The target is the molybdopterin synthase sulfur carrier subunit from Actinomyces.

Target sequence: MPPSPETASTAHAESLPETSSESPPETLSVTLRYFAAAAEAAGHPEERLDLPAGTTLAGLREQLAGRDLEMARVIPICSFLVNSVSTPADSLTPLAHGDAVDVLPPFAGG

Starting antibody Fv, with heavy and light chains each numbered sequentially: VH: QVQLQESGPGLVKPSQTLSLTCSFSGFSLRTSLGVAGWIRQPSGKGLEWLAHIIMSINTFYNPSLKSRLTISKDTSKNQVSLKITSVTAADTAVYFCARLNEESEPRWSWGQGTLVTVSS VL: DIQMTQSTSSLSASVGDRVTITCRASQSVLNILNWYQQKPGKAVKLLIYWASSLESGVPSRFSGSGSGTDYTLTISSLQQEDFATYFCQQDYGDAITFGQGTKLEIK

This is the structural model for those sequences.
């Protein structure tokens, strides 16, 4: 008797209600991919990051740039793709759980 | 063109709190991009980095002075401020603010400096 | 913290001399190293950024070189206005640090 979308054995996790008065804040997870100088500044080519629900690309960008001086030098001049779509760095559209964000520094050489 | 202007009290008595303000023009701190910080130079001595703030997210302090320093940003006034508590004569210096620009090879732009003397 | 050392605190030279000022980092700073000039009572002036890039408006007689832990500022033919104190500075690490300065004096 396979468990259906019920109940007891697998998804009996304590889901918190989405009411403003009693719930902890929801989080969402994004995958960041860093290229070239952005990967060097971040110290790795990609990472998964948990963010509060409602975080925008502009907010994510500010958080990344705020980490340390290496990130503060690179992130402000980067372009961003959200799910492979070029997205303005100051976008106020909320990110969604599972979004892939590519961080692309400008090419300085000719 | 971005400009930085330090403002300070000139004279502070020992044991008081020294408050400094850096006012920016030519860009808005409300967009929150960049790094700002404070440097000091006692008379006839070298340069000492005191603190910097990255966006409004992370603050970094000179470890030898950390317990006495607070850096903050006020986007409504387009200002970055530094407080130094419990000052002594050793805190007499020219104080500079600085900002990391947003060019492809980022570098520091400095203010002209403001002298603060700690004397009774 | 990354310690910056300018082993020479004072250097005497004549107009026309070639002058080198050295700076050593306690660990690699990956060319994220700046050189500044300061005259008494004047603002700090950026000369060289990222080890070797010349700031706009700085005379071409100034140059920077080096990598890893060892960096050099060179003035190819010293001018009267170049007598000043020169500081190196790294901002690769989270704690920004300066060398102690090298004062360049008229011989």

All structures and binding outcomes here come from computation, not experiment.

Problem 1. Heavy S104 grazes target I77, and heavy P106 rests against target R73. What do the CDR-H3 substitutions S104E and P106T do?

Solution. Predicted affinity falls, so the starting design remains the reference, the best so far. The variant has no reliable pose, leaving the cause open, though losing proline may loosen the loop.

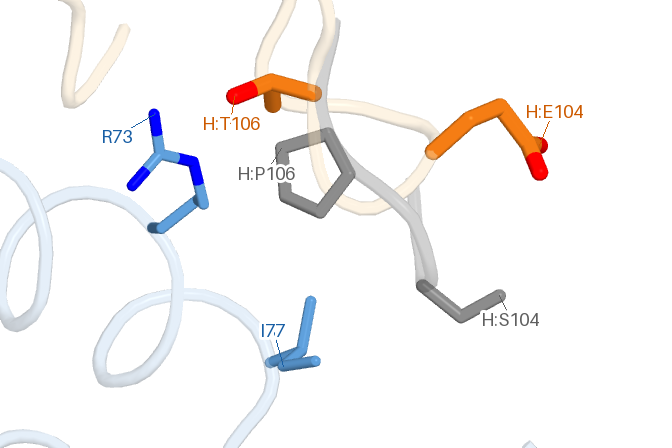
Heavy P106T and S104E near target R73 and I77, with old side chains gray, new ones orange and target residues blue. Only one of the repeated predictions is pictured each time, with dashes for its possible hydrogen bonds; only those that persist from model to model count as bonds in the text.

Problem 2. Heavy N58 in CDR-H2 hydrogen-bonds to the backbone of target G66 and R67, while light D94 in CDR-L3 brushes target D68 and L69. How does heavy N58Q with light D94R fare?

Solution. The modelled interface deteriorates sharply, and the binder cannot be placed with confidence. Glutamine may be too long for those hydrogen bonds, but the charge reversal could also be responsible.

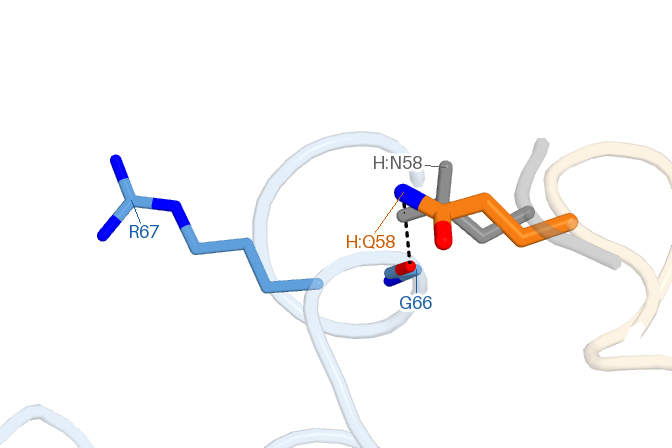
Heavy N58Q beside target G66 and R67.

Problem 3. Heavy I54 in CDR-H2 lies against target G66, D68 and L69. What follows from I54S?

Solution. This substitution is expected to hurt greatly. No dependable pose emerges, but small, polar serine probably cannot replace isoleucine's hydrophobic packing.

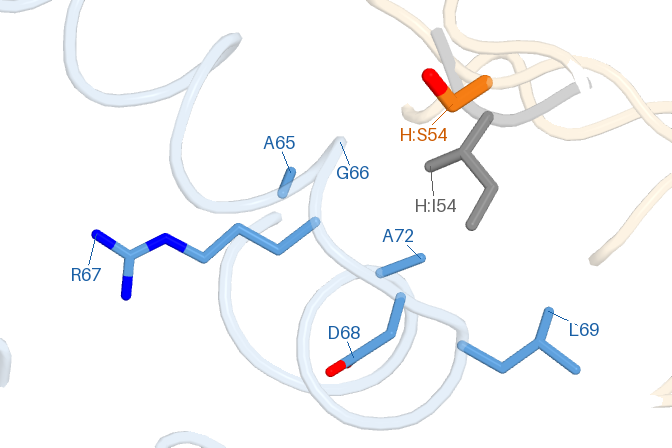
Heavy I54S, overlaid on the reference pose, near target G66, D68 and L69.

Problem 4. Light I32 in CDR-L1 contacts target E70. What is the effect of I32R?

Solution. Predicted affinity rises substantially, and this variant becomes the reference. The arginine forms a salt bridge with target E70, and light W50 gains contact with target R73. Pairing with the acid apparently outweighs bringing a positive charge near R73.

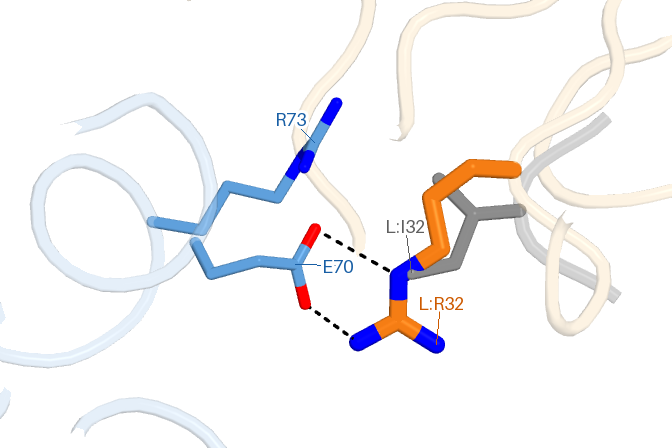
Light I32R with target E70 and R73.

Problem 5. Heavy L33 in CDR-H1 touches target R61, E62 and P76, and heavy E102 in CDR-H3 also meets P76. What happens with L33F and E102L?

Solution. The modelled interface improves, and both substitutions carry forward. Heavy F33 adds target A65 to the earlier contacts, while heavy L102 settles against target A72. Extra nonpolar surface plausibly suits these helical alanines, though the two contributions cannot be separated.

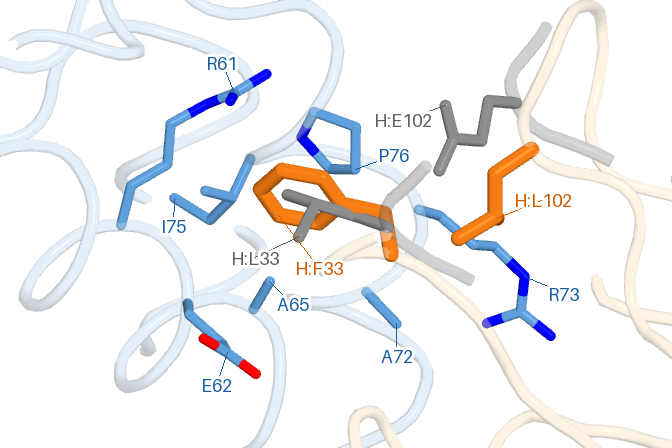
Heavy L33F and E102L among target R61, E62, A65, A72 and P76.

Problem 6. In CDR-H2, heavy I57 leans on target E62 and G66, and heavy N58 bonds to the backbone of target G66 and R67. Are I57S and N58Y expected to help or hurt?

Solution. Together they are expected to hurt badly. The pose is uncertain, but serine may give up packing, and tyrosine may not fit where the short amide does.

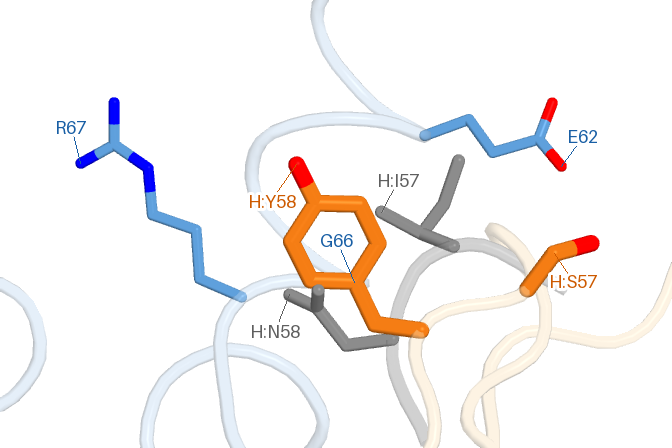
Heavy N58Y and I57S, overlaid on the reference pose, near target E62, G66 and R67.

Problem 7. Light R32 pairs with target E70 but sits close to the positive target R73. How does the charge reversal R32E compare?

Solution. Predicted affinity falls, so arginine stays. Glutamate lies against target R73 and forms a salt bridge with it, but now faces a like charge in E70. This suggests that E70 is the more useful partner, perhaps because light D91 already pairs with R73.

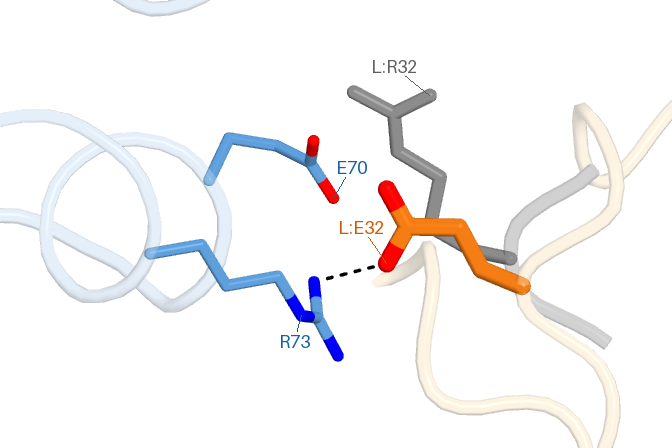
Light R32E with target E70 and R73.

Problem 8. Light L30 in CDR-L1 has no consistent target contact, and light G93 in CDR-L3 only skims target L69. What comes of L30N with G93S?

Solution. The pair is expected to help, and both join the reference. Light N30 hydrogen-bonds to target E40, while light S93 still only skims L69. Neighboring light D94 gains a hydrogen bond to the backbone of target L69 and presses against target D68 despite their like charges. Either new bond could underlie the gain.

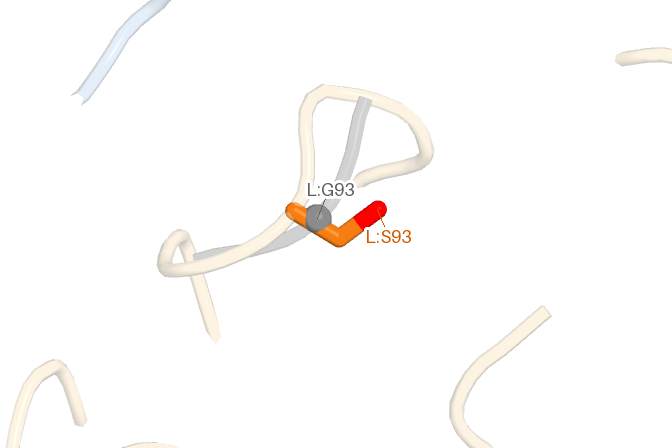
Light G93S, with no target residue near enough to draw.

Problem 9. Heavy P106 touches target R73, and light I96 in CDR-L3 touches target L69. How do heavy P106D and light I96L perform?

Solution. The modelled interface deteriorates. Heavy D106 adds a salt bridge to target R73 and light L96 still reaches target L69, but heavy H52 loses its contact with L69. Altered packing there, or a more flexible CDR-H3, may cost more than the bridge provides.

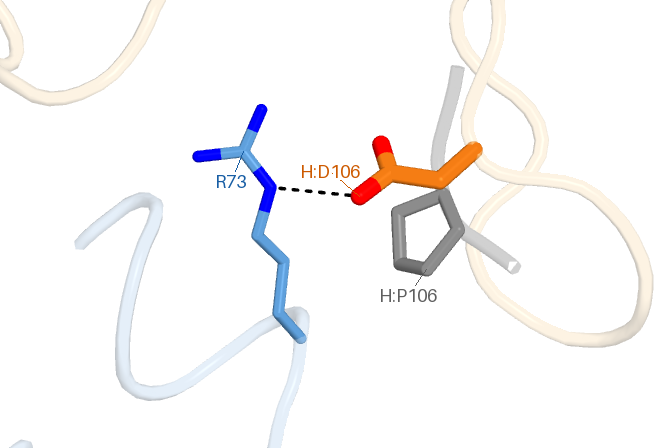
Heavy P106D beside target R73.

Problem 10. Heavy M55 in CDR-H2 covers target A65 and G66, near the backbone bonds made by heavy N58. What results from M55Y with N58H?

Solution. There is a fall in predicted affinity. Heavy Y55 contacts target E62 and A65, heavy H58 touches target G66 without either hydrogen bond, and heavy I54 trades target L69 for A72. The missing bonds are a likely cause, though the tyrosine may contribute.

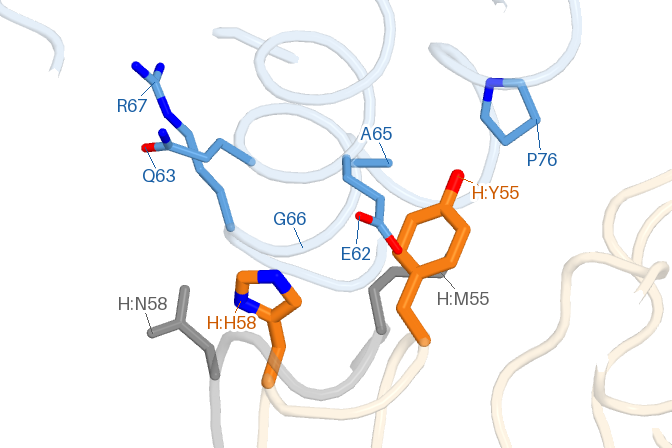
Heavy M55Y and N58H near target E62, A65, G66 and R67.

Problem 11. Light D94 sits against the negative target D68, and also touches target L69 and bonds to its backbone. What does D94K do?

Solution. Predicted affinity falls steeply. Lysine touches target D68 but forms no salt bridge and loses the hold on L69. Heavy H52, N58 and F60 also lose their links to target L69, R67 and D68, respectively. Aspartate's fit seems to matter more than the nearby repulsion.

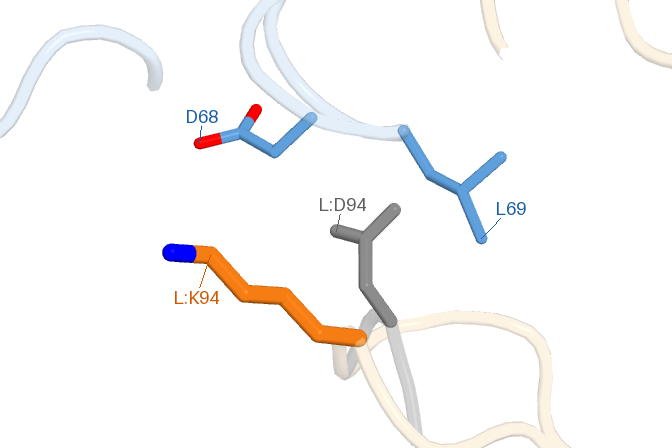
Light D94K beside target D68 and L69.

Problem 12. Heavy N58 bonds to the backbone of target G66 and R67, and heavy P106 meets target R73. What happens with N58L and P106E?

Solution. This step is expected to hurt severely, and it yields no trustworthy pose. Leucine's side chain cannot form hydrogen bonds, which may explain the loss, but replacing proline could matter too.

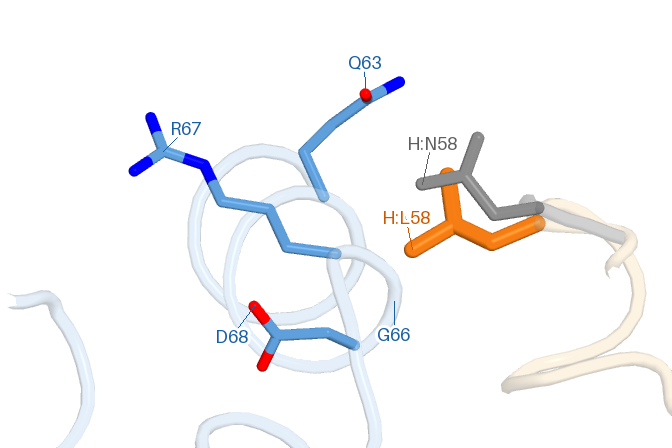
Heavy N58L, overlaid on the reference pose, near target G66 and R67.

Problem 13. In the current reference, heavy F33 no longer keeps a stable target contact. How does F33Y compare?

Solution. Predicted affinity is essentially unchanged, and phenylalanine stays. Tyrosine hydrogen-bonds to target R61 and touches R61, A65 and P76. These contacts do not explain the lack of gain.

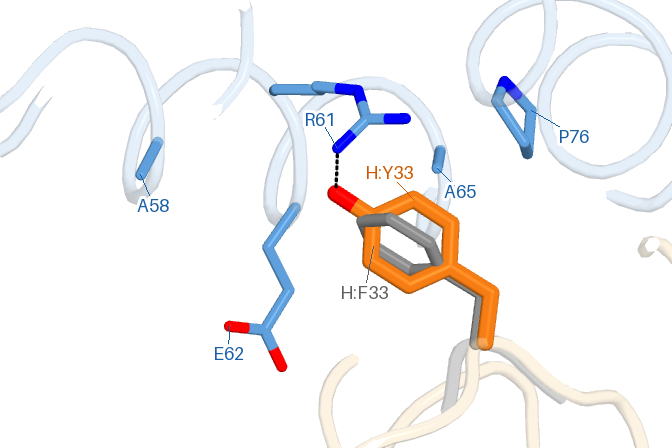
Heavy F33Y near target R61, A65 and P76.

Problem 14. Heavy F33 lacks a steady partner, while light D91 in CDR-L3 holds target R73 through a salt bridge and a backbone hydrogen bond. What follows from heavy F33W with light D91N?

Solution. The modelled interface deteriorates. Tryptophan spreads over target R61, E62, A65 and P76, and heavy M55 shifts from target G66 to E62. Light N91 keeps the hydrogen bond but loses the salt bridge, a plausible cause that this step does not isolate.

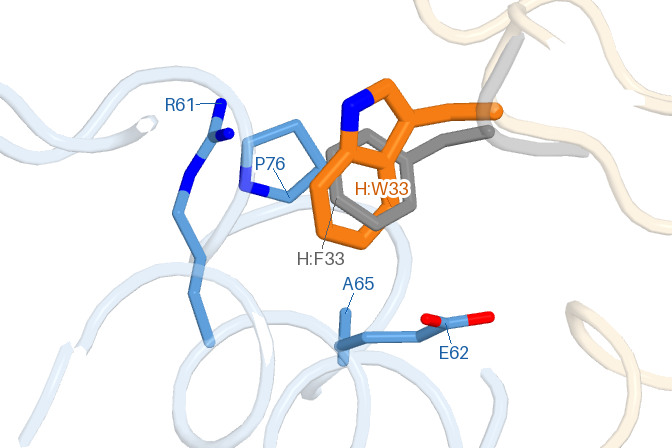
Heavy F33W among target R61, E62, A65 and P76.

Problem 15. Light W50 in CDR-L2 lies against target R73, and light I96 against target L69. What is the effect of W50G with I96Y?

Solution. A large fall in predicted affinity results. Glycine makes no lasting contact, and tyrosine scarcely reaches target L69. Light R32 now touches target R73, but heavy H52, N58 and F60 lose the same links as in step 11. Removing one ring and crowding in another may unseat the interface.

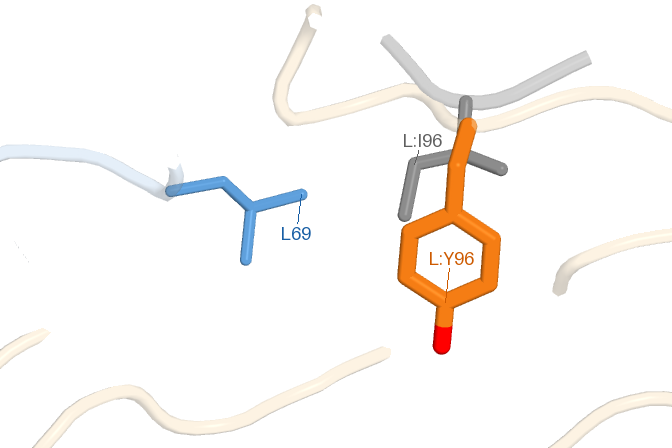
Light I96Y beside target L69.

The best design is the reference from step 8, carrying heavy L33F and E102L with light L30N, I32R and G93S. Its interface is modelled with confidence, and its predicted affinity is far above that of the start.

Best sequence: VH: QVQLQESGPGLVKPSQTLSLTCSFSGFSLRTSFGVAGWIRQPSGKGLEWLAHIIMSINTFYNPSLKSRLTISKDTSKNQVSLKITSVTAADTAVYFCARLNLESEPRWSWGQGTLVTVSS VL: DIQMTQSTSSLSASVGDRVTITCRASQSVNNRLNWYQQKPGKAVKLLIYWASSLESGVPSRFSGSGSGTDYTLTISSLQQEDFATYFCQQDYSDAITFGQGTKLEIK

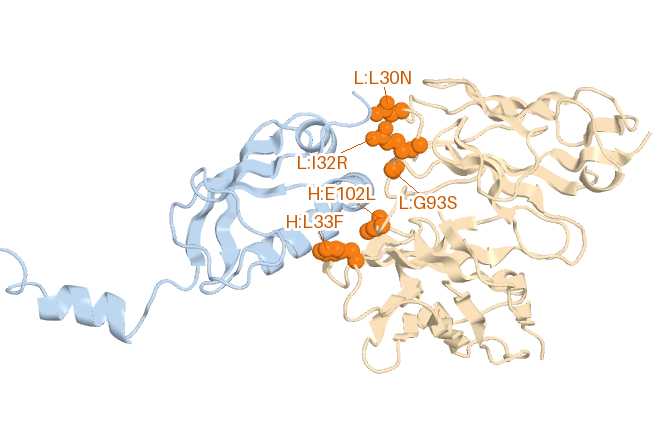
The whole final complex, with the target pale blue, the binder pale orange and side chains that differ from the start as orange spheres.

The predictions favor a binder centered on the largely helical target stretch from A65 to R73. Target L69 suits close, mostly nonpolar packing from heavy V35, H52 and I54 and light I96, with heavy M55, I57 and L102 covering the surface nearby. Short polar side chains are favored for hydrogen bonds: heavy N58 and light D94 to the target backbone, and possibly light N30 to target E40. Target E70 prefers a positive partner at light 32, while target R73 is met by acidic light D91, aromatic light W50 and heavy P106.

The predictions argue against serine at heavy 54 and against reversing the charge of light R32 or D94. Replacing heavy N58, heavy P106 or light I96 is also consistently unfavorable, though each is changed only alongside another substitution. An added contact or salt bridge is not expected to be enough if the existing packing and hydrogen bonds give way.